Student: One loop lysine on our target, the transcription antitermination protein RfaH, is surrounded by residues of the starting minibinder.

The target sequence is: MILIMMKNIQNDNQNNQWFLVRCKNKQERRASLNLANQSIASYYPLINVVKMRRGKKQVIREPLFPGYIFVYIDPSSFLASKVANTFGVCGYVQFSGRPQVVPDTIVGDLKARACLVIDESIQFSEEMVVSGGKCKNMKEIFLEPEGERRSSILIDMLN

The starting binder is: MTPEEIAEAIKDADLEEQKELAKELAKEYKKSDLYKKTVENNPDPYYLSEKILDDIIDYLKDDVDDYDILDELAEEALKEVLK

How does the binder sit around that lysine?

Tutor: All the structures and binding outcomes here come from computation, and none from measurement. The lysine is target Lys26, met by the binder's fourth helix, its fifth helix and the loop between them. Helix 4 also reaches target Gln27, Arg30 and Phe87, the loop reaches Arg53 and Arg61, and helix 5 reaches Arg29 and Pro63. Each step is compared with the best design so far, the reference.

Student: The first mutation is K61T. Binder Lys61, in helix 4, rests against target Asn25 and Lys26 and makes a backbone hydrogen bond to Lys26. What happens?

Tutor: The mutation is predicted to be harmless but brings no gain, so it is not kept. Thr61 retains the backbone bond and hydrogen-bonds to Asn25. Elsewhere, binder Lys51 meets target Phe87, while hydrogen bonds to target Gln27 and Arg61 disappear. These changes may cancel out.

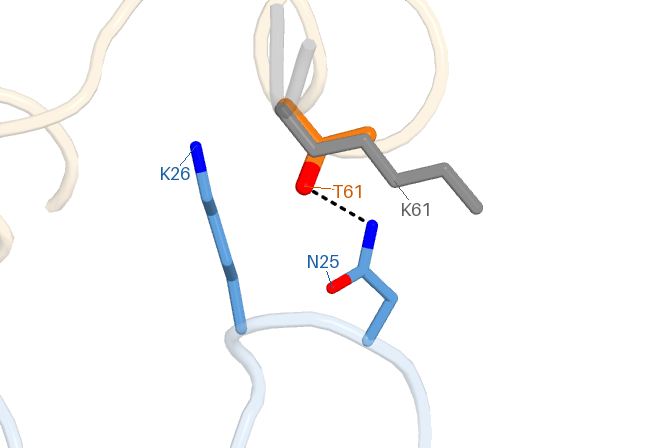
K61T is shown with the old side chain in gray, the new in orange, and target Asn25 and Lys26 in blue. Here and below, any dashes link polar atoms that lie close in one sampled model; the discussion ignores those that don't recur across predictions.

Student: What about L60I? Binder Leu60, also in helix 4, has no lasting contact with the target.

Tutor: Expected affinity is about the same, and the reference stands. Ile60 does not engage the target either, and new contacts from binder Lys51 to target Phe87 and binder Tyr67 to target Glu28 bring no evident benefit.

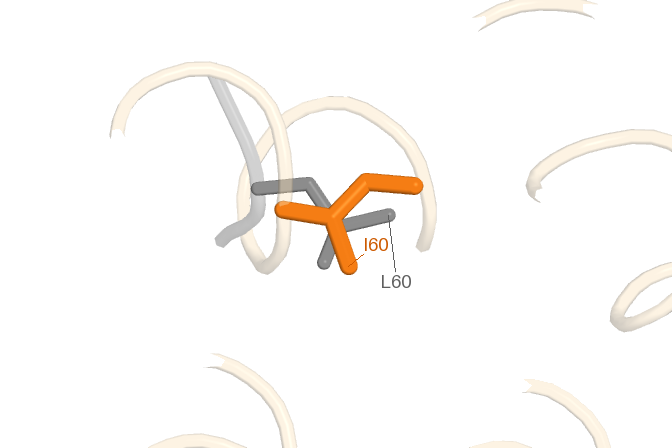
L60I is shown, with no target residue near enough to draw.

Student: K61Q returns to the binder lysine lying against target Asn25 and Lys26. How does glutamine fare?

Tutor: It gives neither a better nor a poorer predicted binder, so lysine stays. Gln61 still touches Lys26 and keeps the backbone bond. Taken with threonine, this suggests that the positive charge here is dispensable.

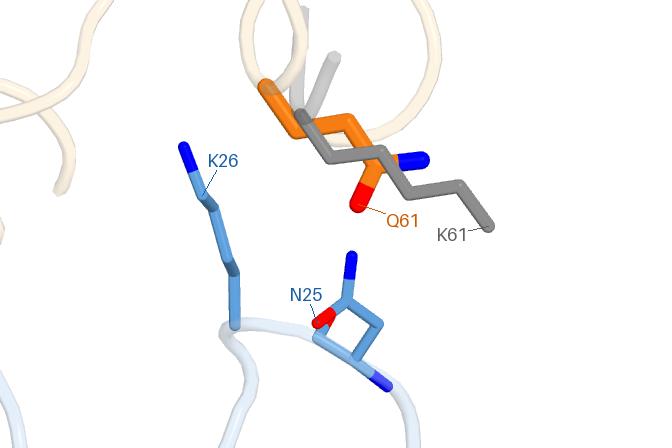
K61Q is shown beside target Asn25 and Lys26.

Student: This step pairs V64Q with D71V. Val64, in the binder's loop, hydrogen-bonds through its backbone to target Lys26, and Asp71, in helix 5, forms a salt bridge with target Arg29.

Tutor: Together they are predicted to destabilize the complex, and both are dropped. The binder cannot be placed reliably, so there are no new contacts to read. Putting a greasy valine beside the arginine may be costly, but either mutation could be responsible.

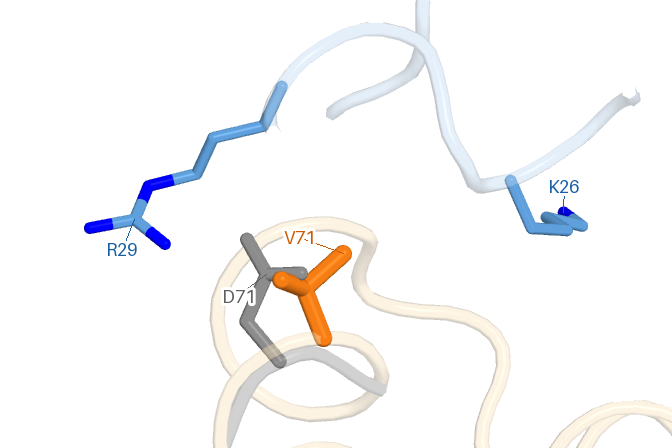
D71V is shown with target Lys26 and Arg29.

Student: And Y47Q? Binder Tyr47, in helix 4, leans on target Phe87.

Tutor: Predicted binding hardly moves, and tyrosine remains. Gln47 also lies against Phe87, so that contact apparently needs no aromatic ring from the binder. Meanwhile, binder Tyr67 leaves target Glu62 and gains hydrogen bonds to Glu28 and Arg29.

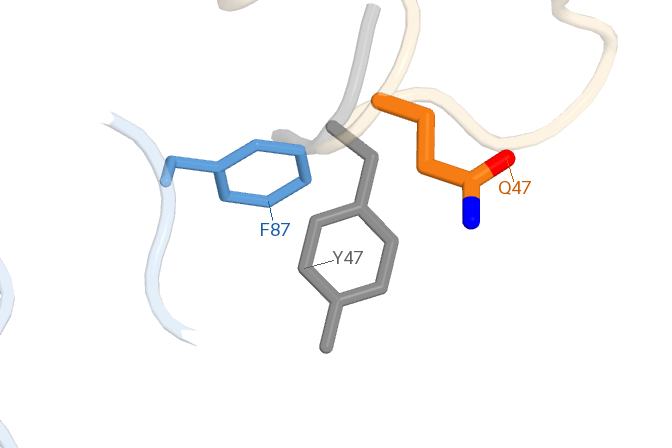
Y47Q is shown next to target Phe87.

Student: Next, E50N comes with V64L. Binder Glu50, in helix 4, has a salt bridge and a backbone hydrogen bond to target Arg30 and touches Phe87. Binder Val64 has its backbone bond to target Lys26.

Tutor: The pair is predicted to be harmless, without earning a place in the reference. Asn50 replaces the salt bridge with a hydrogen bond, and both positions keep their other contacts, though binder Asp66 and Tyr67 lose their bonds to target Arg61. Positions 50 and 64 may tolerate these swaps because they bond through the backbone.

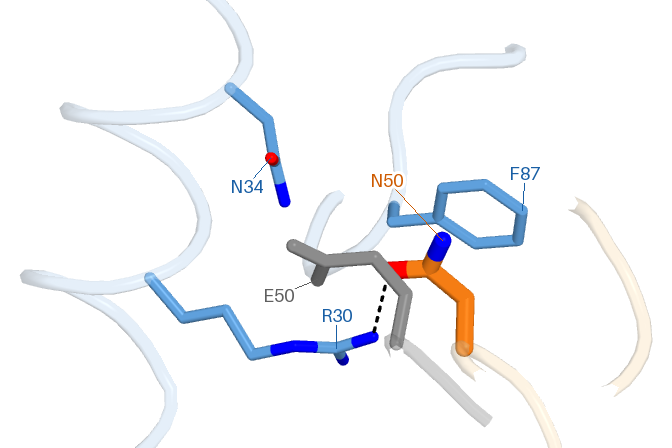
E50N is shown among target Arg30, Asn34 and Phe87.

Student: What does I57S do? Binder Ile57, in helix 4, sits against target Gln27.

Tutor: This variant is expected to be a weaker binder and is set aside. No dependable arrangement of the complex emerges. Serine is small, polar and less suited to helices, so it probably gives up both close packing and some helix stability.

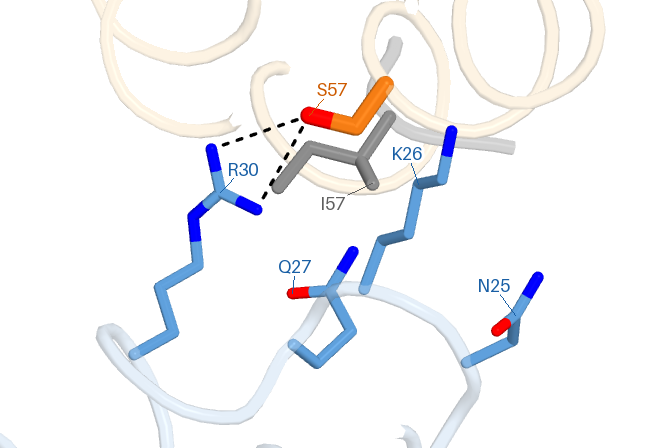
I57S is shown with target Asn25, Lys26, Gln27 and Arg30.

Student: D12V is over in helix 1, where binder Asp12 only grazes target Arg54. Does it matter?

Tutor: It is expected to leave affinity much as it is, and is not adopted. Val12 has no persistent target contact, which suggests that the original one contributes little.

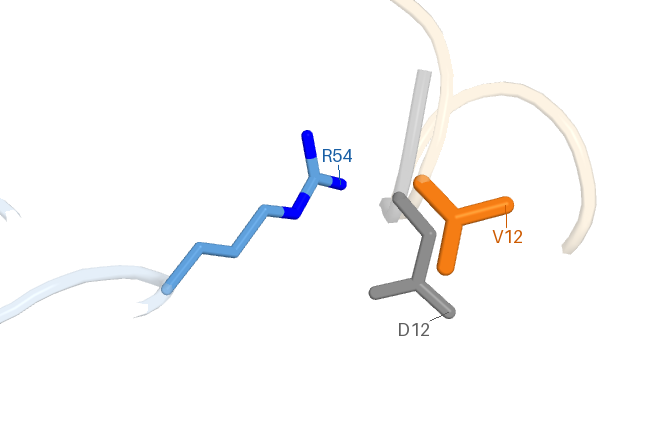
D12V is shown near target Arg54.

Student: Then comes D71N, at the binder aspartate that pairs with target Arg29.

Tutor: This is a far better predicted binder, and it becomes the reference. Asn71 rests against Arg29 without a salt bridge. Binder Tyr67 leaves target Glu62 to lie against Glu28, hydrogen-bonding to its side chain and backbone. A neutral, polar amide may suit a patch that holds acidic Glu28 as well as Arg29, and the earlier valine lacks that polarity. Similar Tyr67 contacts appear in steps with no gain, though, so the contacts do not fully explain the result.

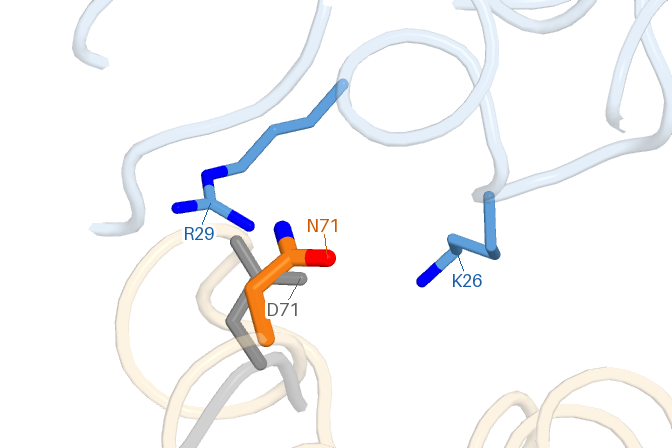
D71N is shown beside target Lys26 and Arg29.

Student: How about L70F? Binder Leu70, in helix 5, touches target Lys26.

Tutor: It is expected to enhance affinity and is carried forward with Asn71. Phe70 keeps the Lys26 contact, while binder Asp54 loses its salt bridge to target Lys24 and its hydrogen bond to Gln27. The broad ring plausibly covers the lysine's long side chain better.

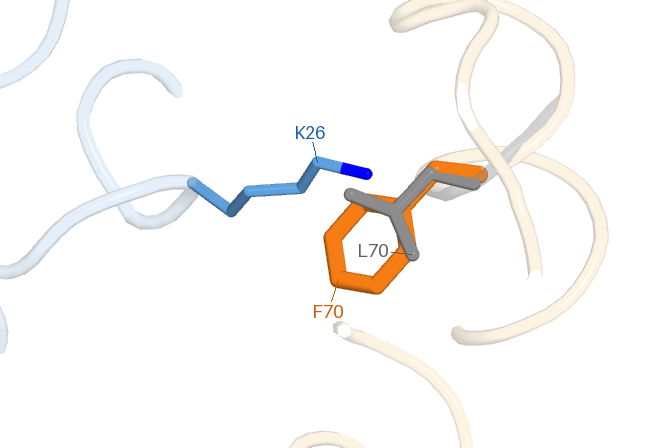
L70F is shown with target Lys26.

Student: E50F puts a ring where binder Glu50 meets target Arg30 and Phe87. What follows?

Tutor: The complex is predicted to be about as stable as before, so glutamate stays. Phe50 lies against both residues and keeps the backbone bond, and binder Asp54 regains its links to target Lys24 and Gln27. Added packing may offset the missing salt bridge.

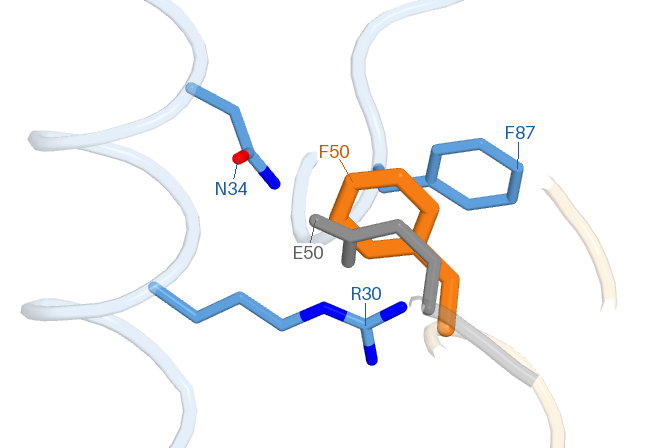
E50F is shown with target Arg30, Asn34 and Phe87.

Student: Now Y46D and A74S come together. Neither binder Tyr46, in helix 4, nor Ala74, in helix 5, is in regular contact with the target.

Tutor: The combination is predicted to be helpful, and both join the reference. Asp46 and Ser74 make no consistent target contacts either, so contacts offer no explanation. An effect on the binder's fold or overall charge is possible, and neither mutation can be credited alone.

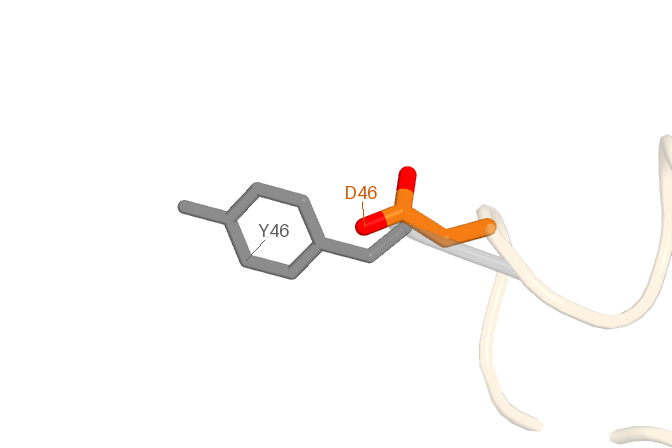
Y46D is shown, with no target residue within drawing range.

Student: What of D66V? Asp66, in the binder's loop, hydrogen-bonds to the backbone of target Arg61.

Tutor: It is expected to reduce affinity sharply, and aspartate is retained. The prediction settles on no trustworthy complex. Valine's side chain cannot make that hydrogen bond, and its branching may also distort the loop. Since the bond vanishes harmlessly in some earlier steps, loop shape may matter more.

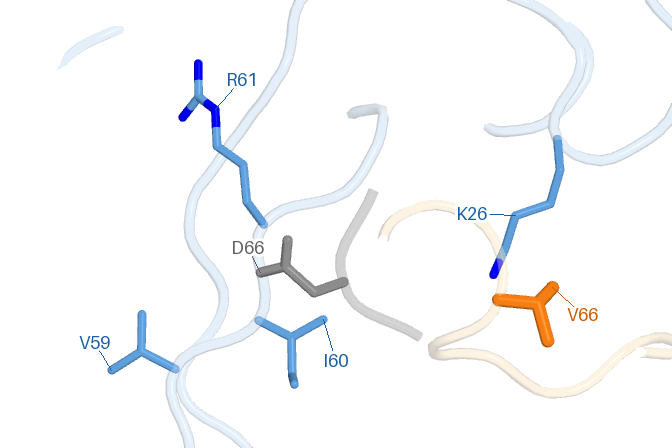
D66V is laid onto the earlier design's pose, with target Lys26, Val59, Ile60 and Arg61.

Student: E50Q removes the charge from binder Glu50, which pairs with target Arg30 and touches Phe87. What is the result?

Tutor: It is an equally good predicted binder, leaving the reference unchanged. Gln50 keeps the backbone bond and the Phe87 contact, and hydrogen-bonds to target Arg30 and Asn34. Asparagine, phenylalanine and glutamine all suggest that this salt bridge is replaceable.

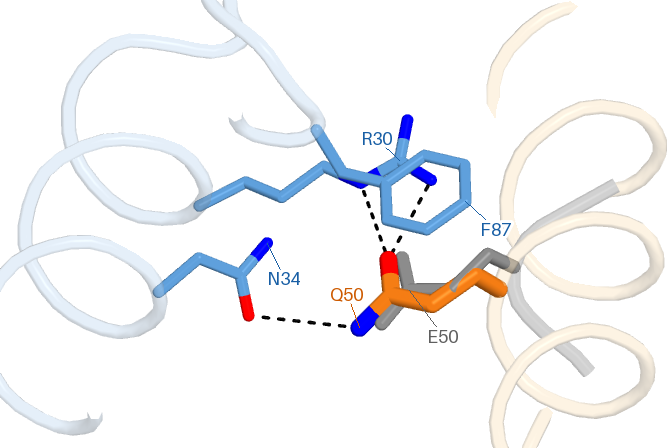
E50Q is shown alongside target Arg30, Asn34 and Phe87.

Student: And I52K with K61N, both in helix 4? Binder Ile52 has no sustained target contact, while Lys61 touches target Lys26 and bonds to it through the backbone.

Tutor: The pair is predicted to be very harmful and is discarded. The binder's placement is too uncertain to assign contacts. Because position 61 tolerates threonine and glutamine, one suspects that Lys52 puts a charge into the binder's core, but Asn61 cannot be cleared.

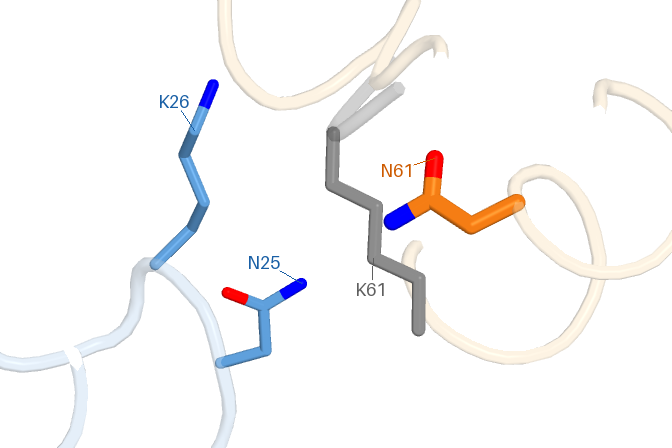
K61N is laid onto the earlier design's pose, with target Asn25 and Lys26.

Student: Which design comes out best overall?

Tutor: The one carrying Y46D, L70F, D71N and A74S. It is a far better predicted binder than the start, with a confidently modelled interface.

Its sequence is: MTPEEIAEAIKDADLEEQKELAKELAKEYKKSDLYKKTVENNPDPDYLSEKILDDIIDYLKDDVDDYDIFNELSEEALKEVLK

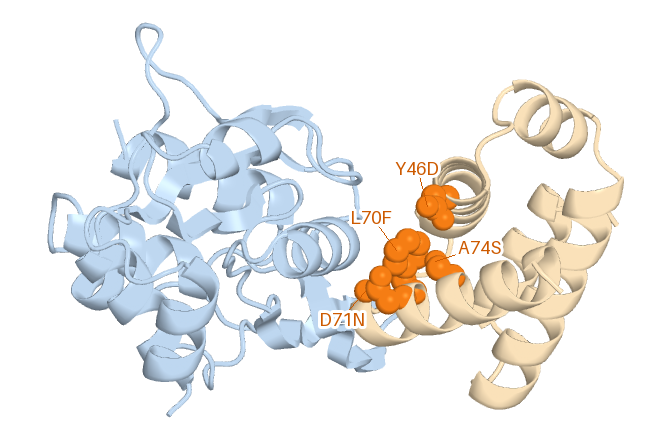
The whole final complex is shown with the target in pale blue, the binder in pale orange, and side chains that differ from the start as orange spheres.

Student: So what does this target want from a binder?

Tutor: The predictions favor enclosing target Lys26 with backbone hydrogen bonds from binder positions 61 and 64 and aromatic rings at 67 and 70. Binder Tyr67, never itself mutated, also reaches target Glu28, Arg29, Tyr44, Leu46, Arg61 and Pro63. Beside target Arg29, neutral, polar asparagine is preferred to aspartate at binder position 71. A bulky hydrophobic residue is favored at 57, against target Gln27, and aspartate at 66, by the backbone of target Arg61.

Binder Asp54, Asp65 and Asp68 pair with target Arg30, Arg53 and Arg61 respectively, though no step tests them. Binder Asp46 and Ser74 are favored as a pair, while positions 47, 50 and 61 accept some variety. The predictions argue against serine at 57, valine at 66, and the combinations V64Q with D71V and I52K with K61N.